The target is a HicB family protein from Gammaproteobacteria.

Target sequence: MLQRYPVDLTLAEDGTIVAQAVDLPEALTFGDTEAEALATVRDALHVALTGYLEDRRDIPAPSRPKRGQQSIALDPTTALKLGIYRGMREHGITQAALAEQLAIDARQVRRILDLDHNTRLDHLEAALAVVGKRLVIDLVDRVA

Starting binder sequence: MTELERLAERALVYYRRRLRYWRRRGSKRYARLKPHFRRLVRQLRRNLSDEAVRRIFERARRR

All structures and binding outcomes described here come from computational prediction, and none has been measured.

The first variant changes the starting binder from Y to K at position 21 and from H to Q at position 36. It is predicted to bind much more weakly. In the binder's first helix, K21 gains a salt bridge to target D55. In the second, H36 had hydrogen bonded to target T29 and D43 and rested against T40 and A44, whereas Q36 keeps only the bond to D43. Binder L40 also leaves target F30. These losses may outweigh the new charge pair, and the starting design remains the parent.

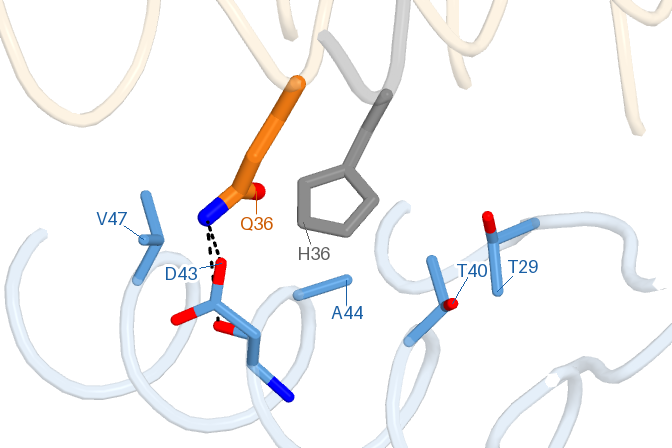
H to Q at binder position 36 near target T29, T40, D43, A44 and V47, with the old side chain gray, the new one orange and target residues blue. Here and below, any dashes link polar atoms that lie close in one sampled model; the discussion ignores those that don't recur across predictions.

Changing Y to R at position 14, R to Y at position 18 and R to Q at position 46 has a strongly negative predicted effect. No reliable binding arrangement emerges, so only the old contacts can be read. Binder Y14 lay against target E26 and A48, while the two arginines paired with target D55 and D14. Giving up a ring and these charge pairs together is plausibly too costly.

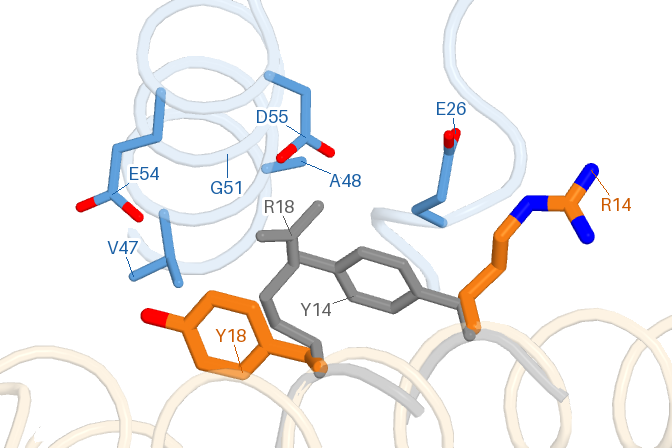
Y to R at position 14 and R to Y at position 18, overlaid on the parent's pose, with target E26, A48, G51 and D55.

The next variant carries L to I at position 4, R to S at position 18, Q to W at position 43 and R to H at position 46. It comes out behind in the prediction. Binder W43 covers target A12, V18 and F30, but I4 slips off target V18, and neither S18 nor H46 keeps its predecessor's salt bridge. The added nonpolar contact apparently does not make up the difference.

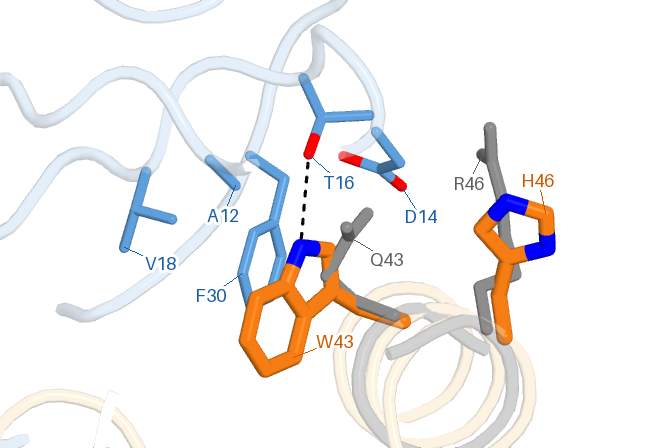
Q to W at position 43 and R to H at position 46, with target A12, D14, T16, V18 and F30.

With A to K at position 8, R to K at position 10, R to Y at position 18 and L to R at position 33, predicted binding is much weaker. The binder settles in a different orientation. Its K8 pairs with target D14, its Y18 moves to target A44 and V47, and its R33 pairs with target D43, where L33 had touched V47. New salt bridges evidently do not guarantee a better fit.

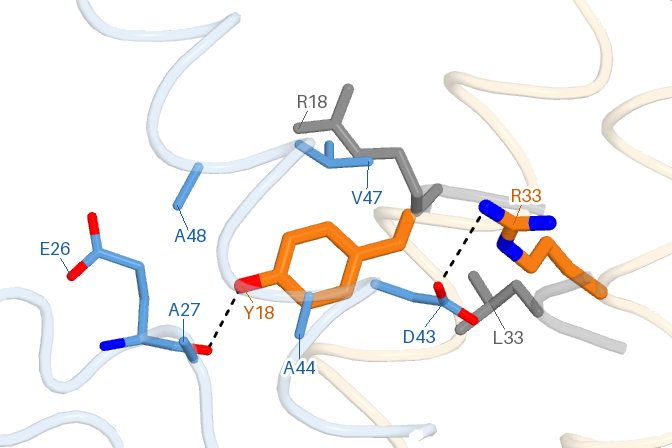
R to Y at position 18 and L to R at position 33, with the old binder overlaid on the new pose, near target E26, D43, A44 and V47.

A variant combining R to E at position 10, Y to W at position 14, R to F at position 16 and W to Y at position 22 is predicted to bind more weakly. The larger ring of binder W14 reaches target V47, while Y22 lets go of it. Binder E10 loses the contact with target P25, and position 16 stays off the interface. Two arginines removed and a glutamate added may suit this acidic surface poorly.

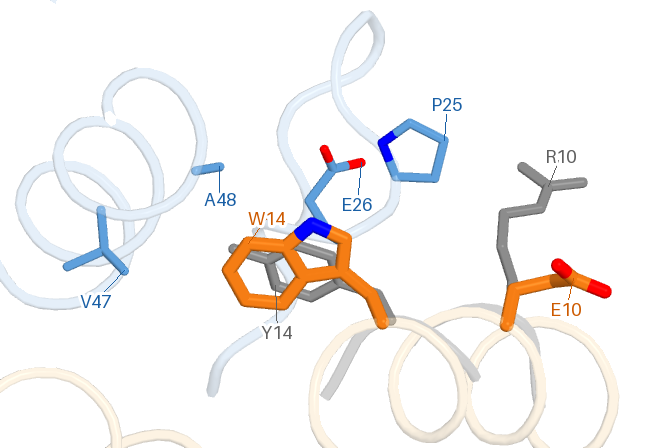
Y to W at position 14 and R to E at position 10, with target P25, E26, V47 and A48.

The predicted effect is also negative for Y to F at position 14, R to Q at position 18 and Y to W at position 21. Binder F14 extends its contacts to target G51 and Y52, but Q18 offers target D55 only a neutral hydrogen bond in place of a salt bridge. Binder W21 hardly reaches the target, and W22 loses its hold on target V47 and its bond to E54. The weakened pairing with these acids is one likely cost.

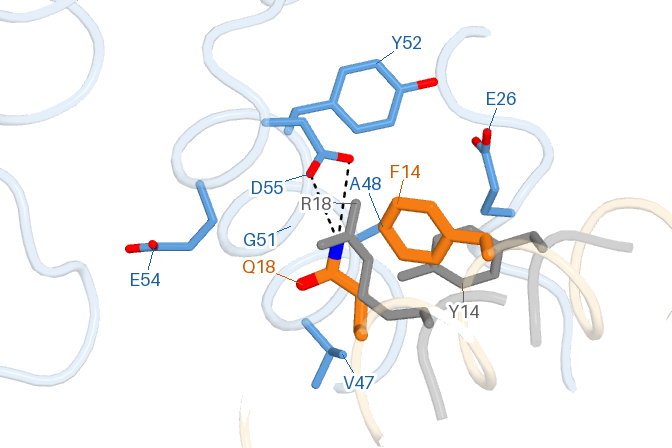
Y to F at position 14 and R to Q at position 18, with target E26, A48, G51, Y52 and D55.

Replacing R with E at position 10, Y with R at position 14 and N with S at position 47 puts the binder far behind in the prediction. The model finds no dependable placement. Binder N47 only grazed the target, so suspicion falls on the lost contacts of R10 with target P25 and of Y14 with target E26 and A48.

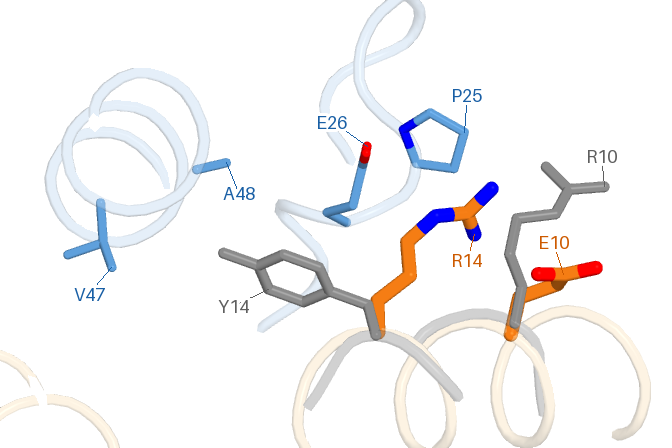
Y to R at position 14 and R to E at position 10, overlaid on the parent's pose, with target P25, E26, V47 and A48.

Changing W to Y at position 22 and R to Y at position 29 leaves predicted binding about the same. Binder Y22 preserves the hydrogen bond to target E54 but leaves V47. Binder Y29 gives up salt bridges to target E54, D114 and D116, instead lying on V47 and T50 and hydrogen bonding to D116. Ring contact may compensate for lost charge here. The starting design is still the parent.

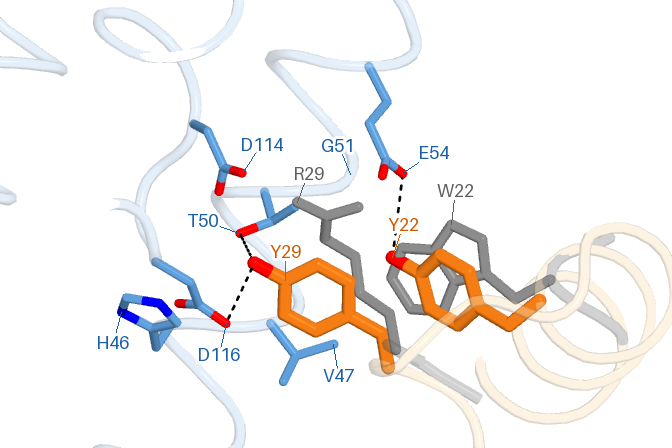
R to Y at position 29 and W to Y at position 22, with target V47, T50, E54, D114 and D116.

The next changes are V to A at position 13, Y to W at position 14, Y to K at position 21 and Q to L at position 43. This variant is predicted to bind more tightly and becomes the parent. Binder L43 trades glutamine's hydrogen bonds to target D14 and T16 for nonpolar contact with V18 and F30, a natural setting for leucine. Binder K21 pairs with target D55, W14 keeps the old ring's contacts, and A13 stays clear of the target. Both K21 and W14 appeared in losing variants, so the combination seems to matter.

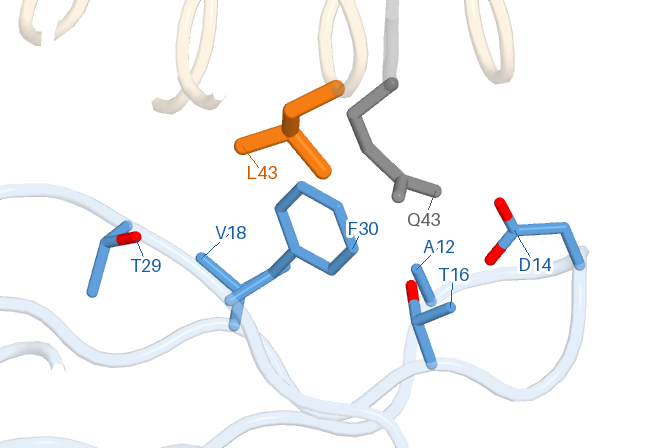
Q to L at position 43, with target D14, T16, V18 and F30.

On this parent, R to E at position 10, K to Y at position 21 and R to Y at position 46 have a negative predicted effect. Binder E10 still touches target P25, but the tyrosines only brush the surface, and the salt bridges to target D55 and D14 disappear. Each change makes the binder less positive, which probably reduces its attraction to these acids.

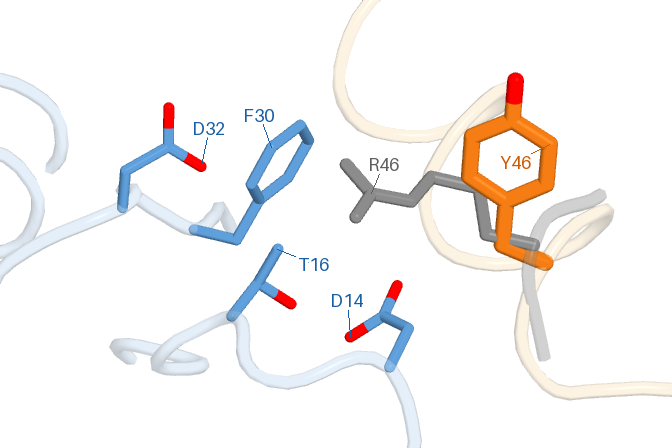
R to Y at position 46, with target D14, T16, F30 and D32.

A variant with R to K at position 32, H to Q at position 36 and R to K at position 42 comes out ahead in the prediction, and all three changes are carried forward. Binder K32 keeps the salt bridge to target D116 but drops the one to D43. Binder Q36 bonds to the backbone of target D43 and touches V47, while K42 settles on target F30. Elsewhere, binder W14 reaches target V47 and R46 bonds to target T16. The gain may lie in this overall reseating, since Q36 was also part of an earlier loss.

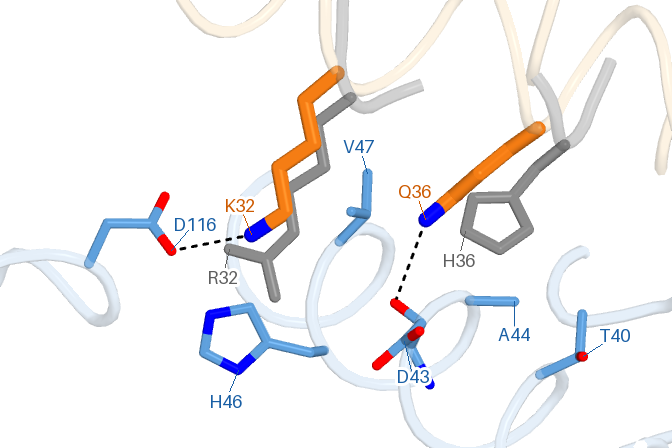
R to K at position 32 and H to Q at position 36, with target D43, H46, V47 and D116.

Predicted binding is far weaker after L to A at position 7, A to N at position 8, R to Y at position 18 and K to E at position 42. No trustworthy complex results. In the parent, binder R18 pairs with target E54 and D55 and bonds to the G51 backbone, a combination tyrosine cannot supply. The contacts of binder L7 with target Q20 and of K42 with target F30 are also at stake, so no single cause stands out.

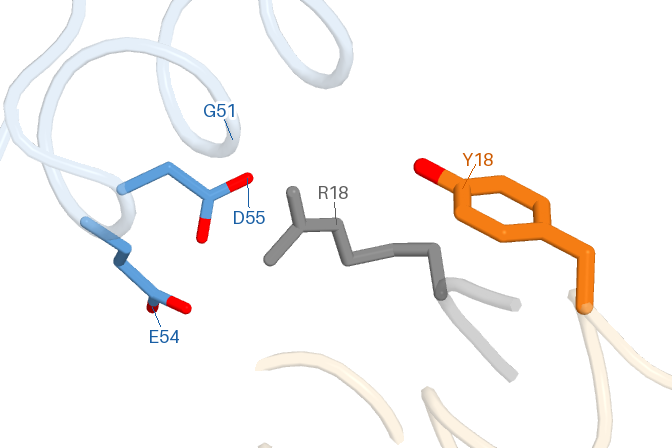
R to Y at position 18, overlaid on the parent's pose, with target G51, E54 and D55.

Changing Q to E at position 36, L to A at position 43 and R to Y at position 46 is likewise predicted to weaken binding greatly, leaving the placement uncertain. Alanine is probably too short to cover target V18, L28, T29 and F30 as leucine did. Binder E36 would put a negative charge near target D43, and Y46 cannot form salt bridges with target D14 and D32.

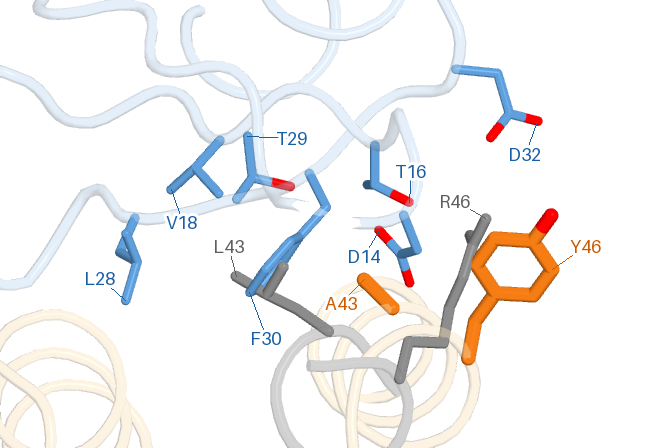
L to A at position 43 and R to Y at position 46, with target D14, V18, L28, F30 and D32.

The pair A to G at position 11 and K to S at position 21 has a large negative predicted effect. The methyl group of binder A11 rested on target E26 and L28, whereas glycine scarcely makes contact and also tends to destabilize helices. Binder S21 loses the salt bridge to target D55. Either loss could contribute.

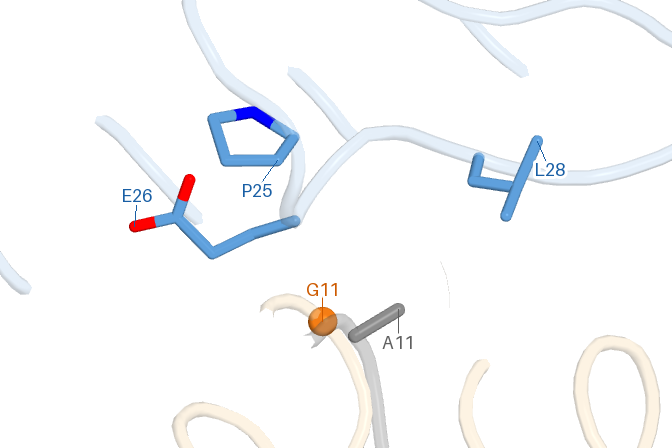
A to G at position 11, with target P25, E26 and L28.

With L to Q at position 7, R to V at position 10 and N to K at position 47, the variant falls far behind in the prediction. The local contacts do not explain this: binder Q7 hydrogen bonds to target Q20, V10 still touches target P25, and K47 pairs with target D14. Farther away, however, binder R39 loses its bond to the target F30 backbone and its salt bridge to E36, which may matter more.

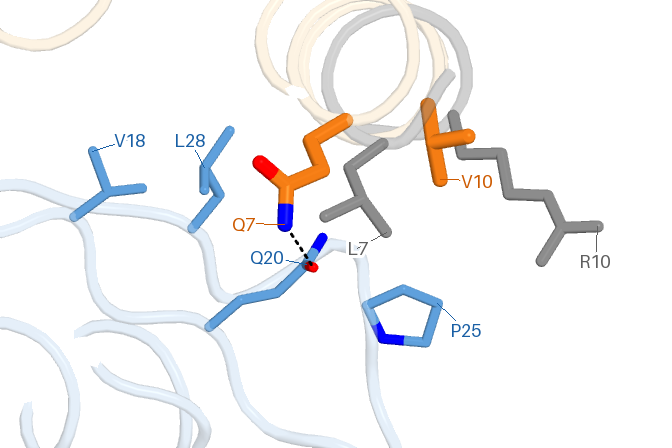
L to Q at position 7 and R to V at position 10, with target V18, Q20, P25 and L28.

Another variant makes L to S at position 7, K to R at position 32, R to Q at position 39 and L to V at position 40. It is predicted to bind much more weakly. Binder R32 and V40 reproduce the old contacts, and S7 replaces nonpolar contact with a hydrogen bond to target Q20. Binder Q39 still touches target F30 but loses the backbone bond there and the salt bridge to E36. Again a large drop accompanies a polar residue at position 7 and a loosened position 39.

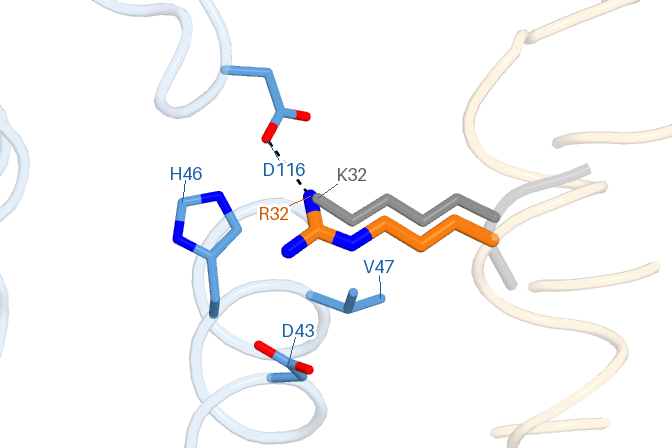
K to R at position 32, with target D43, H46, V47 and D116.

Changing W to Y at position 22 and N to L at position 47 has a positive predicted effect, and this variant becomes the parent. Binder Y22 retains the hydrogen bond to target E54 while releasing V47 and T50, and binder L33 regains contact with V47. Binder L47 rests on target A12, which asparagine only skimmed. That nonpolar contact is a plausible source of the gain, although neither change is tested alone.

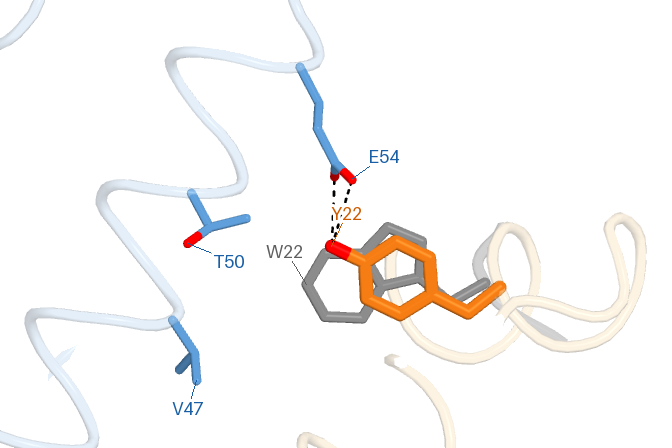
W to Y at position 22, with target V47, T50 and E54.

A variant with R to Q at position 10, A to R at position 11 and R to F at position 46 comes out far behind in the prediction, with no reliable docking. Arginine probably crowds the space that binder A11 fills against target E26 and L28. Binder F46 also cannot reproduce arginine's hydrogen bond to target T16 or its salt bridge to D32.

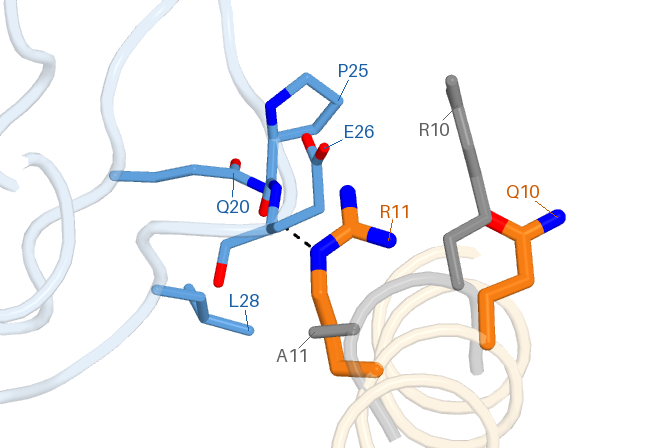
A to R at position 11 and R to Q at position 10, with target Q20, P25, E26 and L28.

The best design overall is therefore the last parent, which carries A13, W14, K21, Y22, K32, Q36, K42, L43 and L47. It is predicted to bind much more tightly than the starting binder, with a confidently modelled interface.

Final binder sequence: MTELERLAERALAWYRRRLRKYRRRGSKRYAKLKPQFRRLVKLLRRLLSDEAVRRIFERARRR

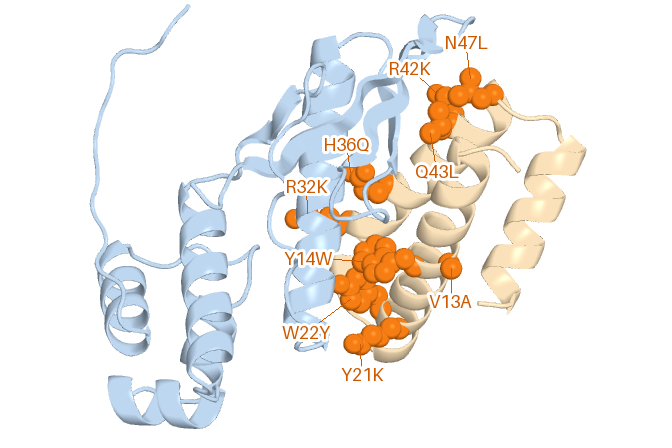
The whole final complex, with the target pale blue, the binder pale orange and side chains that differ from the start shown as orange spheres.

Against this target, the predictions favor two helices that combine nonpolar contact with well-placed positive charges. Because changes always come in groups, the preference at any one position is an inference.

For nonpolar contact, they favor leucine at binder position 43 over target V18, L28 and F30, supported by leucines at position 40 on target L28, position 47 on target A12 and position 7 on target Q20. Binder position 11 suits alanine, and position 14 an aromatic ring against target E26 and A48. Position 22 suits a ring that can hydrogen bond to target E54.

For charge, they favor binder R18 and K21 beside target E54 and D55, R39 beside target E36 and the F30 backbone, and R46 beside target T16 and D32. Every variant that replaces R10, R18, R39 or R46 falls behind in the prediction. Binder R29 and K32 face target D116, though position 29 appears to tolerate tyrosine, and the value of Q36 seems to depend on its neighbors.

The predictions disfavor stripping these arginines, adding glutamates opposite the acidic surface, putting arginine or glycine at position 11, and shrinking the leucines at positions 7 and 43 or making them polar. An extra salt bridge or hydrogen bond is a poor guide when established contacts are lost along the way.